# Mutating a minibinder against a DNA breaking-rejoining protein

The target was a DNA breaking-rejoining protein from *Pseudooceanicola nanhaiensis*, possibly a single domain of it.

Target sequence: MPKPLRHILAPLCLAAAIATPAAAHQPGDLRIELDPVAGTATIESSLTGHATADYHFGGRSGQTMSADVAVIAGEGPVFFDVLPPGSDYEAMFVGRTQGRAGRMSLAESGDYTLRLYLWGDAREGGRTVGYRLRVALD

Starting binder sequence: MTKEEFKEIVEKLRLDPGSSPNDFYDDMLKIIAFSLPKEEKEEFKKVKEQSKEEQKKIVDEFIEKVLQ

This is the structural model for those sequences.
């Protein structure tokens, strides 16, 4: 009597995951939707290798912006830079020098950009790194 | 930005083990551009279009002048 293929069914039973996979990583341009009462947003996503993720938010002159990024899966590092409105090159915050958390006053009203990226071996080795980005604007 | 803050940024970028020499100069160009008055920013952005060797010279001269 040949054995039934129970070892195939056992992996299938174990793979009967009820958990919904997280939404696919969306590189490129995204708009941050802040909580209208708390003025905050939390974003969990991932980056691979040389990819960057740009998060846009509207700021007004005189507001204070704070942000932090943490690795939640894989092995970093992950950093962010902050670009002022109209910039394609300037940086008012460079995470590699100023840390993975920053607080800064907005001198201009307009669209700001948080640019997330990997560095070192994570970038060069093509690793996928999960992160949590928190942003507050008050 | 104060002279001491600028000095700390330069030191941290030079010591960044994940950075190539070109990465250092690319980062310095971004930081210098942000630090300049509006009138000088537009002229400074043209430095991006110059050779890497010229960019390095301009950045090194700026750093030396500020940190003197």
């Amino acid at each position: 009597m040949p054995k039934p293929l129970r070892h195939i069914l056992a992996p299938l039973c174990l793979a009967a995951a009820i958990a919904t996979p997280a939404a696919a990583h969306q590189p490129g341009d995204l708009r941050i939707e802040l909580d209208p009462v708390a003025g905050t947003a939390t974003i969990e996503s991932s980056l691979t290798g040389h990819a960057t993720a740009d998060y846009h938010f509207g700021g007004r002159s005189g507001q204070t912006m704070s942000a932090d990024v943490a690795v939640i899966a894989g092995e970093g590092p992950v950093f962010f830079d902050v670009l002022p409105p109209g910039s394609d090159y300037e940086a008012m915050f460079v995470g590699r020098t100023q840390g993975r958390a920053g607080r800064m006053s907005l001198a201009e009203s307009g669209d700001y950009t948080l640019r997330l990226y990997l560095w070192g071996d994570a970038r060069e080795g093509g690793r996928t790194v999960g992160y949590r980005l928190r942003v507050a604007l008050d | 930005m104060t002279k001491e803050e600028f000095k700390e940024i330069v030191e941290k970028l030079r010591l960044d083990p994940g950075s190539s020499p070109n990465d250092f100069y690319d980062d310095m160009l971004k930081i210098i551009a942000f630090s300049l008055p509006k009138e000088e920013k537009e002229e400074f952005k043209k430095v991006k279009e110059q050779s890497k060797e010229e960019q390095k010279k301009i950045v090194d001269e700026f750093i030396e002048k500020v940190l003197q």

All structures and outcomes below were computed rather than measured, and real binding may differ.

## Step 1: Glycine 18 to valine and lysine 30 to tryptophan

Mutating glycine 18 to valine and lysine 30 to tryptophan seemed to diminish predicted affinity sharply relative to the starting design, the first reference. In the binder, loop residue Gly18 had grazed the target's Trp119, Gly120 and Arg123, while Lys30, in helix 2, had rested against the target's Tyr89 and Glu90. The variant could not be docked reliably. A bulky indole may have fitted poorly in place of the flexible lysine, but neither mutation was tested alone.

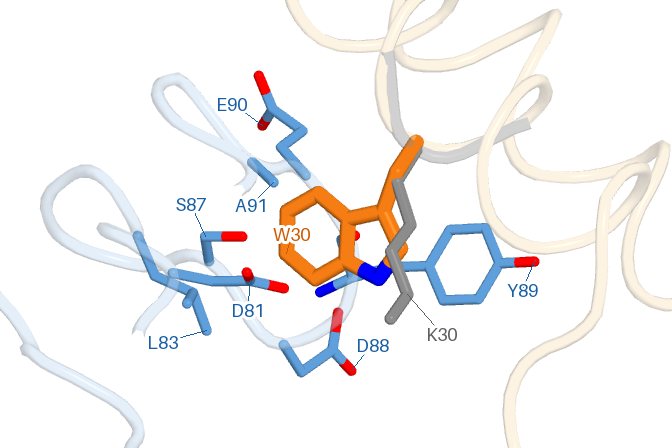
Lysine 30 to tryptophan, overlaid on the reference pose near the target's Tyr89 and Glu90, with the old side chain gray, the new one orange and target residues blue. These views use one predicted model apiece and draw its polar contacts as dashes; some don't hold up in repeat predictions, and the text doesn't count them.

## Step 2: Lysine 48 to glutamate

The lysine 48 to glutamate variant was predicted to bind about as well as the reference and was not kept. Contact between this helix 3 position and the target's Tyr89 dwindled, and the binder moved, bringing its Lys30 near the target's similarly charged Arg115. Tolerance of a charge reversal suggested that position 48 contributed little.

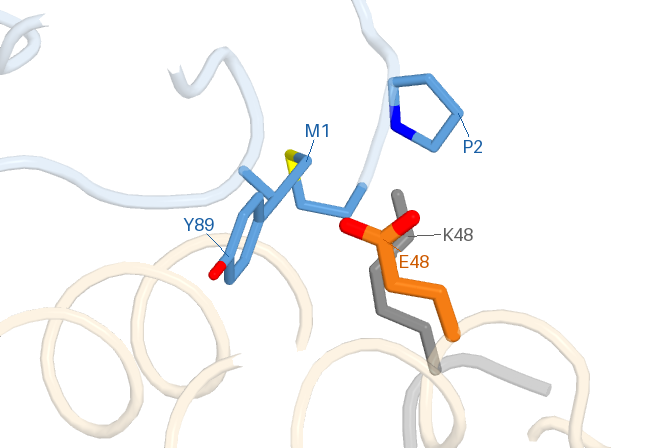
Lysine 48 to glutamate, with the target's Met1, Pro2 and Tyr89.

## Step 3: Aspartate 27 to serine

If aspartate 27 was changed to serine, binding was expected to weaken. Asp27, in the binder's helix 2, had formed a salt bridge with the target's Arg96, and the variant had no dependable binding position. Short, neutral serine presumably could not replace that charge pairing, so the aspartate stayed.

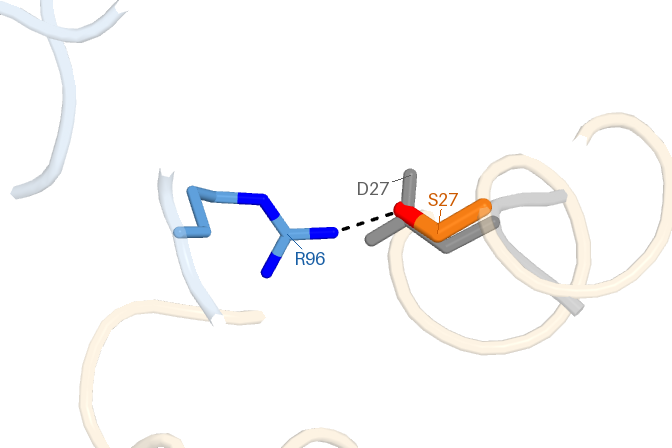
Aspartate 27 to serine, with the target's Arg96.

## Step 4: Alanine 33 to glycine

In the model, alanine 33 to glycine appeared to compromise binding, and it was discarded. Ala33 had only brushed the target's Glu90, yet the variant's placement became uncertain. So faint a contact explained little; more plausibly, glycine's flexibility destabilized the binder's helix 2.

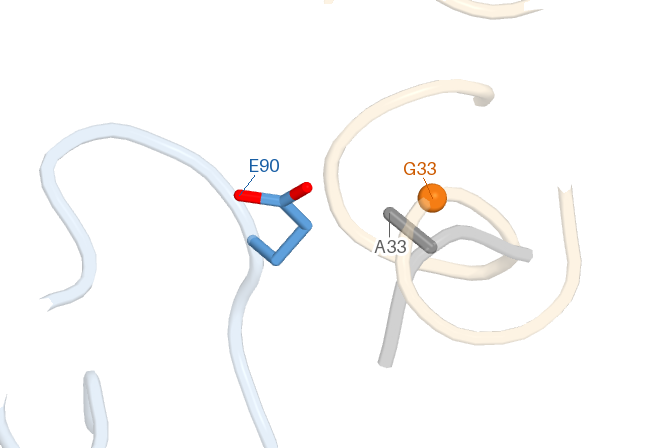
Alanine 33 to glycine, with the target's Glu90.

## Step 5: Phenylalanine 34 to glutamine

Phenylalanine 34 to glutamine seemed to enhance predicted affinity, and the variant became the reference. Phe34, in helix 2, had lain against the target's Pro84, Ala91 and Met92. Gln34 instead made hydrogen bonds to the target's Met92 backbone and Gln98. An amide can satisfy exposed polar groups on a strand as a phenyl ring cannot, which may explain the gain.

The binder also resettled. Its Ser19 gained a hydrogen bond to the target's Arg96 and its Asp26 a salt bridge to Arg123, although its Asp23 approached the target's negative Glu124. The binder's Lys12 and Asp16 lost their hydrogen bonds to the target's Thr97 and Trp119, respectively.

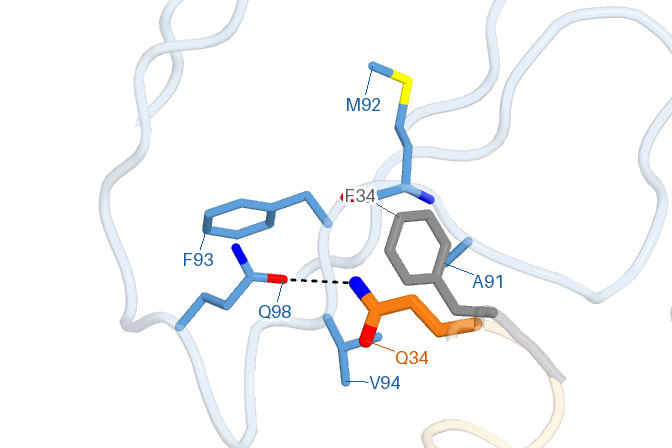
Phenylalanine 34 to glutamine, with the old binder overlaid on the new pose beside the target's Met92, Val94 and Gln98.

## Step 6: Leucine 13 to glutamine and glutamate 43 to histidine

The variant combining leucine 13 to glutamine with glutamate 43 to histidine was predicted to bind far less avidly than the reference and was dropped. No convincing complex emerged. Leu13, in helix 1, had leaned on the target's Thr97, whereas Glu43, in helix 3, had made no persistent contact. Loss of the nonpolar leucine was the likelier cause, though the pairing left this unproven.

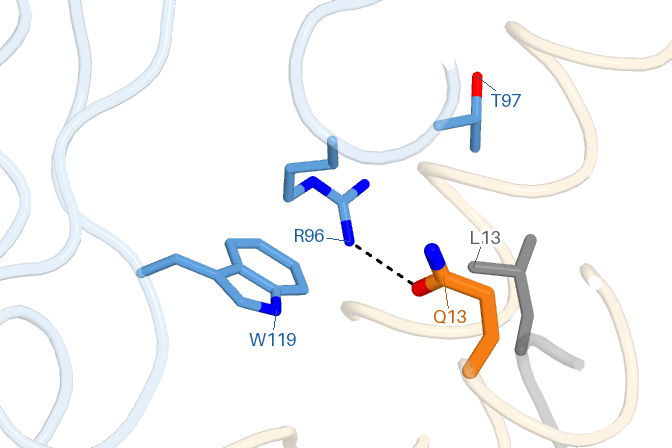
Leucine 13 to glutamine, with the target's Arg96, Thr97 and Trp119.

## Step 7: Glutamate 40 to proline

With glutamate 40 changed to proline, binding was expected to weaken greatly, and the reference stood. Glu40 had touched the target's Arg6, and the variant found no reliable placement. Proline lacks the backbone amide hydrogen used in helical bonding, so it may have distorted the binder's helix 3.

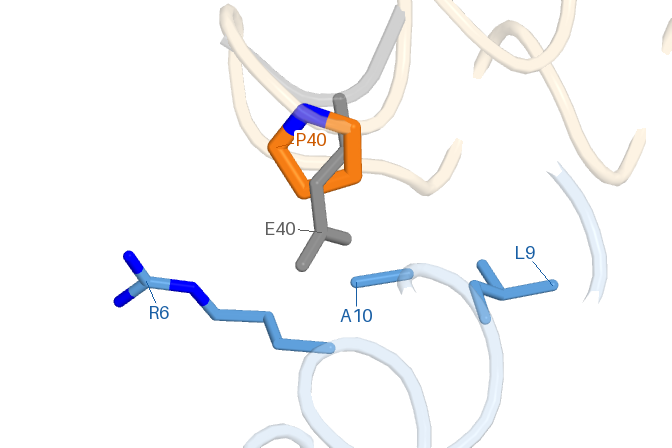
Glutamate 40 to proline, overlaid on the reference pose near the target's Arg6, Leu9 and Ala10.

## Step 8: Glutamate 40 to lysine

Glutamate 40 to lysine appeared neutral in the prediction and was not adopted. The binder shifted, and Lys40 kept neither the contact with the target's Arg6 nor any other lasting one. That contact therefore looked dispensable, supporting the inference that proline had harmed the backbone.

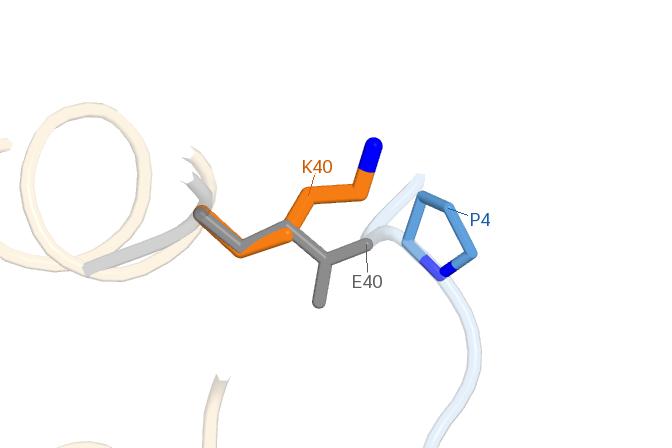
Glutamate 40 to lysine, with the old binder overlaid on the new pose near the target's Pro4.

## Step 9: Lysine 30 to arginine and glutamate 40 to lysine

Lysine 30 to arginine together with glutamate 40 to lysine seemed to leave predicted affinity intact, so the reference was unchanged. Like Lys30, Arg30 formed a salt bridge with the target's Asp81, lay against Tyr89 and held it through a backbone hydrogen bond. In a shifted pose, it added a hydrogen bond to the target's Tyr117 but neared the positive Arg96, effects that may have cancelled. The binder's Lys40 again found no stable partner.

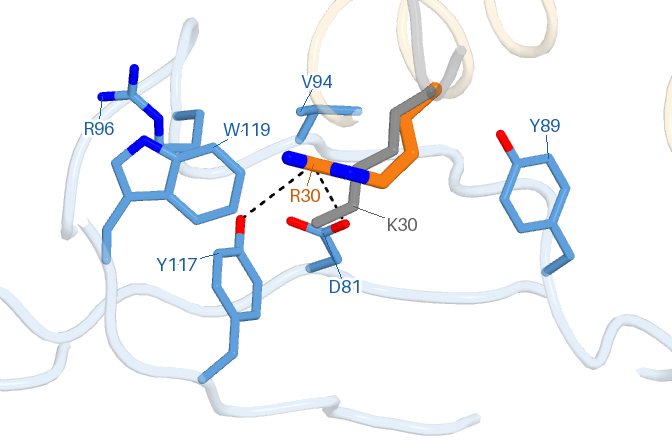
Lysine 30 to arginine, with the target's Asp81, Tyr89, Arg96 and Tyr117.

## Step 10: Isoleucine 31 to valine

The isoleucine 31 to valine variant was predicted to bind more avidly and became the reference. Ile31, in helix 2, had pressed against the target's Val94 and Thr97, while Val31 merely skimmed Thr97. The binder moved, and its Asp26 lost the salt bridge to the target's Arg123. These losses did not explain the gain, though a smaller side chain may have let the helix seat more comfortably.

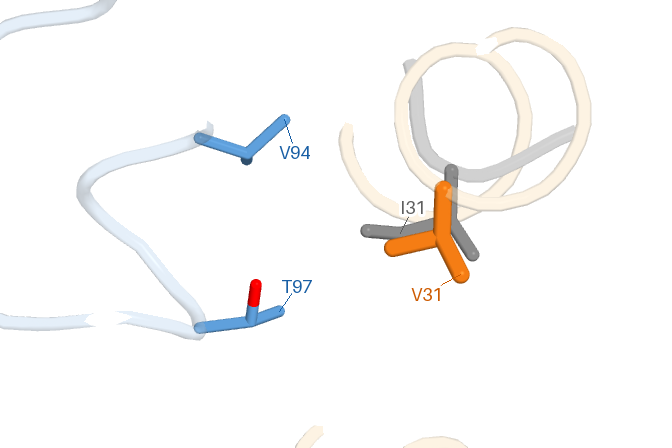
Isoleucine 31 to valine, with the target's Val94 and Thr97.

## Step 11: Lysine 30 to isoleucine and glutamine 34 to tryptophan

If lysine 30 to isoleucine and glutamine 34 to tryptophan were introduced together, binding was expected to weaken severely. The variant lacked a credible docked position and was set aside. Isoleucine could not reproduce the salt bridge to the target's Asp81, and tryptophan was unlikely to mimic glutamine's bonds to the target's Met92 and Gln98. Either change to helix 2 could have been responsible.

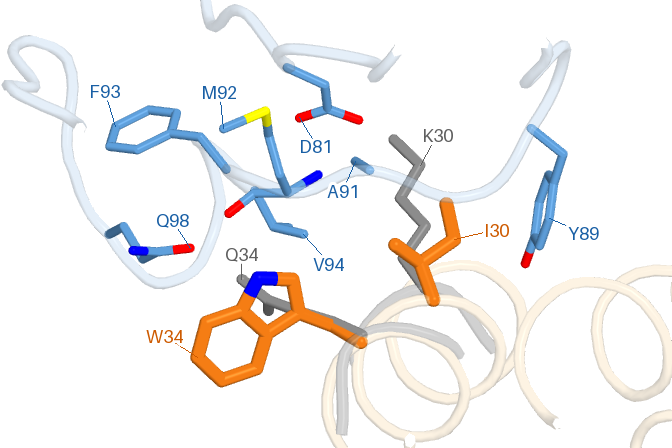
Glutamine 34 to tryptophan and lysine 30 to isoleucine, overlaid on the reference pose near the target's Asp81, Tyr89, Met92 and Gln98.

## Step 12: Glycine 18 to leucine and lysine 30 to arginine

By the model's account, glycine 18 to leucine with lysine 30 to arginine appeared neutral, and neither was carried forward. Where Gly18 had grazed the target's Trp119 and Gly120, Leu18 reached its Pro77. Arg30 kept the salt bridge to the target's Asp81 but traded the backbone hydrogen bond with Tyr89 for a bond to Tyr117. Position 18 could apparently accept bulk, casting some suspicion on the tryptophan in step 1, although valine and leucine need not behave alike.

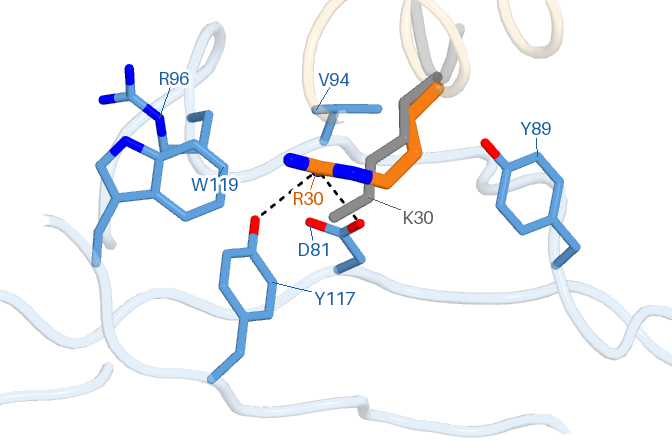
Lysine 30 to arginine, with the target's Asp81, Tyr89, Val94 and Tyr117.

## Step 13: Aspartate 23 to asparagine

Aspartate 23 to asparagine seemed to diminish predicted affinity and was rejected. This helix 2 position still lay against the target's Trp119, but lost both its salt bridge to Arg123 and its unfavorable charge pairing with Glu124. Elsewhere, the binder's Asp26 regained the target's Arg123, while its Ser19 lost a hydrogen bond to the target's Trp119. These opposing changes identified no clear cause.

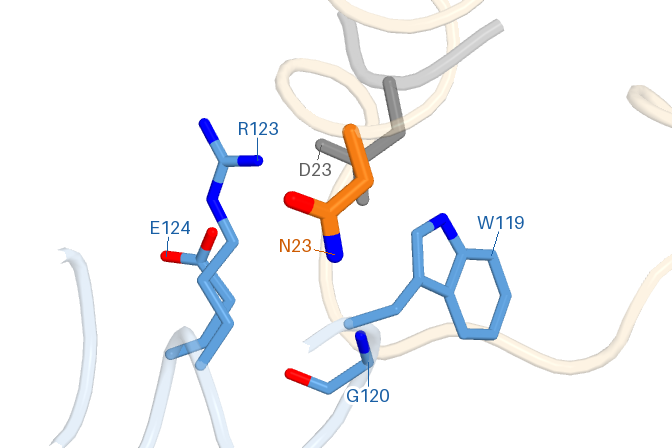
Aspartate 23 to asparagine, with the target's Trp119, Arg123 and Glu124.

## Step 14: Lysine 41 to asparagine and lysine 48 to arginine

The variant with lysine 41 to asparagine and lysine 48 to arginine, both in helix 3, was predicted to bind more avidly and became the reference. Asn41 preserved contact with the target's Glu90, and Arg48 stayed against the target's Tyr89 while adding a salt bridge to Asp88. The binder's Asp26, Lys30 and Gln34 gained contacts with the target's Arg123, Tyr117 and Val94, respectively, while its Leu29 lost a backbone hydrogen bond to Tyr89. The benefit could not be assigned to either mutation alone.

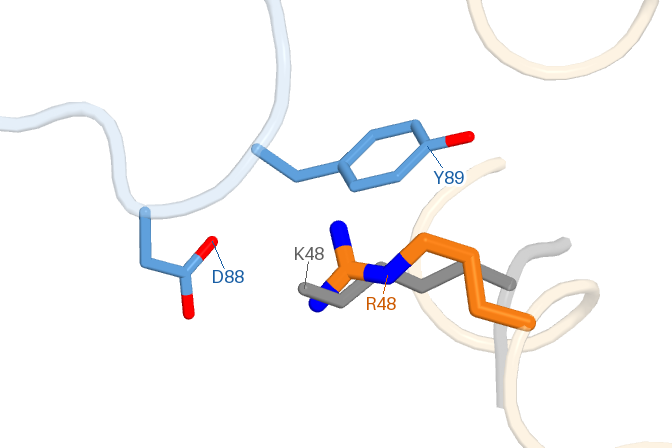
Lysine 48 to arginine, with the target's Asp88 and Tyr89.

## Step 15: Arginine 48 to isoleucine

With arginine 48 changed to isoleucine, binding was expected to stay about the same, and arginine was retained. Ile48 still touched the target's Tyr89 but could not pair with Asp88. As the binder shifted, its Lys12 and Asp16 gained backbone hydrogen bonds with the target's Thr97 and Arg96, while its Ser19 and Lys30 lost hydrogen bonds. The Asp88 salt bridge thus seemed replaceable, consistent with the tolerance seen in step 2.

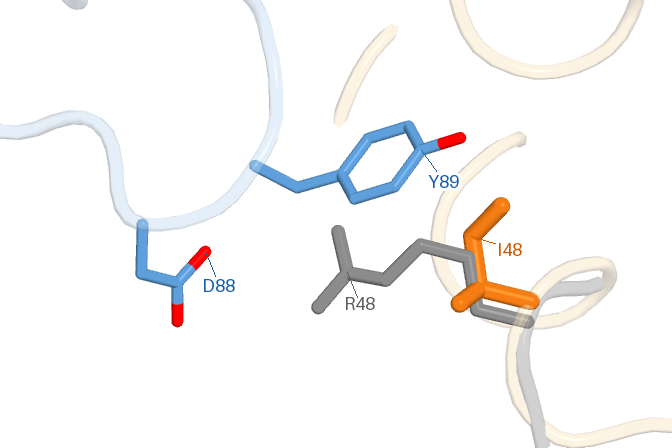
Arginine 48 to isoleucine, with the target's Asp88 and Tyr89.

## Step 16: Aspartate 23 to serine and lysine 30 to arginine

In the prediction, aspartate 23 to serine with lysine 30 to arginine appeared to boost binding, giving a new reference. Ser23 remained against the target's Trp119, shedding both the Arg123 salt bridge and the repulsion from Glu124. Arg30 maintained the links to the target's Asp81, Tyr89 and Tyr117 but left Val94.

The binder's Lys12, Asp16 and Pro17 gained backbone hydrogen bonds with the target's Thr97, Arg96 and Trp119, respectively. Meanwhile, its Ser19 released the target's Arg96 and Trp119, and its Asp26 released Arg123. Since asparagine had also removed the charge at position 23 and fared worse, serine's small size may have mattered. Arginine 30 had brought no gain in earlier pairings, but neither mutation was isolated here.

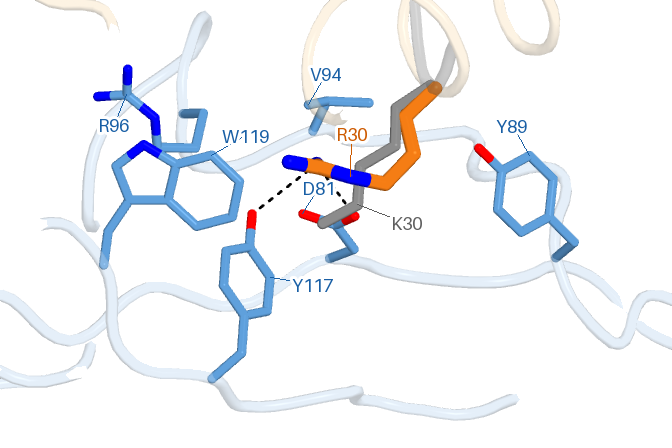
Lysine 30 to arginine, with the target's Asp81, Tyr89, Tyr117 and Trp119.

## Step 17: Serine 20 to leucine

Serine 20 to leucine seemed to diminish predicted affinity drastically and was not kept. Ser20, in the binder's loop, had sat against the target's Glu124, and the variant could not be positioned with confidence. A large, greasy side chain may have crowded this charged spot or disturbed the loop.

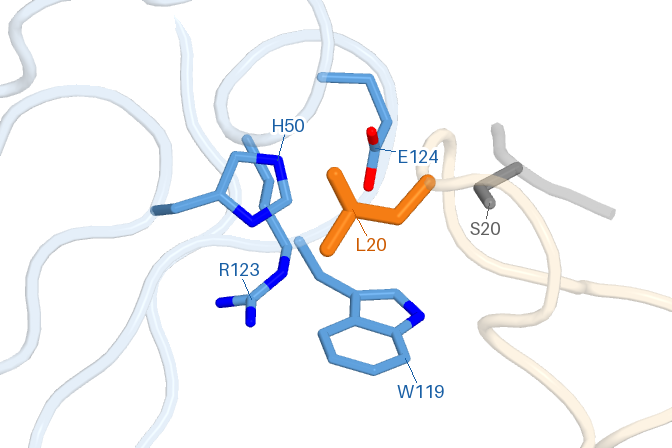
Serine 20 to leucine, overlaid on the reference pose near the target's Trp119, Arg123 and Glu124.

## Step 18: Serine 19 to histidine and lysine 38 to asparagine

The variant pairing serine 19 to histidine with lysine 38 to asparagine was predicted to bind far less avidly, and the reference stood. Its docking was unresolved. Loop residue Ser19 had nestled among the target's Gly120, Asp121 and Glu124, hydrogen bonding to Asp121's side chain and backbone. Lys38, in helix 3, had scarcely reached the target's Glu108. An oversized histidine was the more plausible cause, though untested alone.

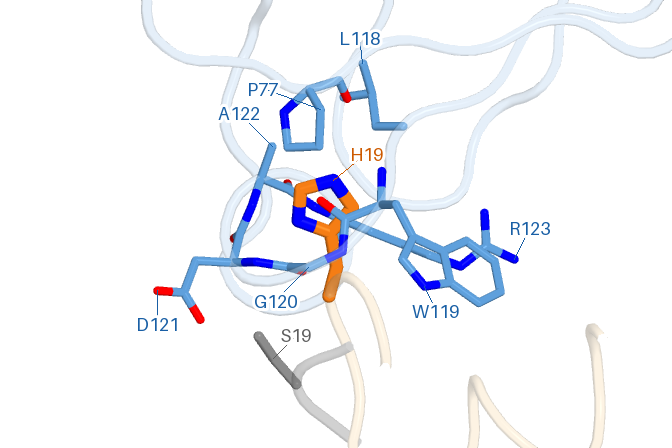
Serine 19 to histidine, overlaid on the reference pose near the target's Trp119, Gly120 and Asp121.

## The final design

The best design was that of step 16, predicted to bind far better than the start, with a confidently modelled interface. It carried the new residues Ser23, Arg30, Val31, Gln34, Asn41 and Arg48.

Final binder sequence: MTKEEFKEIVEKLRLDPGSSPNSFYDDMLRVIAQSLPKEENEEFKKVREQSKEEQKKIVDEFIEKVLQ

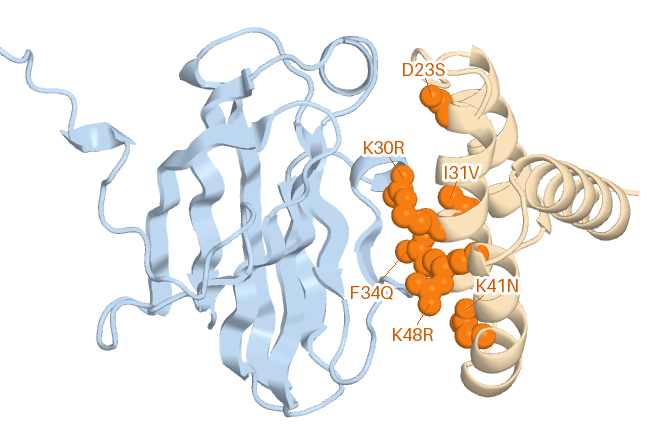
The final complex, with the target pale blue, the binder pale orange and side chains that differ from the start as orange spheres.

## What this target wants from a binder

The predictions favored an interface centered on the binder's helix 2: aspartate at 27 facing the target's Arg96, lysine or arginine at 30 reaching its Asp81 and Tyr89, and glutamine at 34 bonding to its Met92 backbone and Gln98. Valine was preferred to isoleucine at 31, and serine suited position 23, against the target's Trp119, at least alongside Arg30.

In the models, the binder's Ile9, Lys12 and Leu13 held the target's Thr97, and its Asp16 also paired with Arg96. Small polar residues at 19 and 20 suited the target's Asp121 and Glu124. Helix 3 was more permissive, accepting either charge at 40 and 48.

The predictions argued against glycine at 33, proline at 40, serine at 27, asparagine at 23 and leucine at 20. Less certainly, because these mutations came in pairs, they discouraged hydrophobic residues at 30, tryptophan at 34, histidine at 19 and glutamine at 13.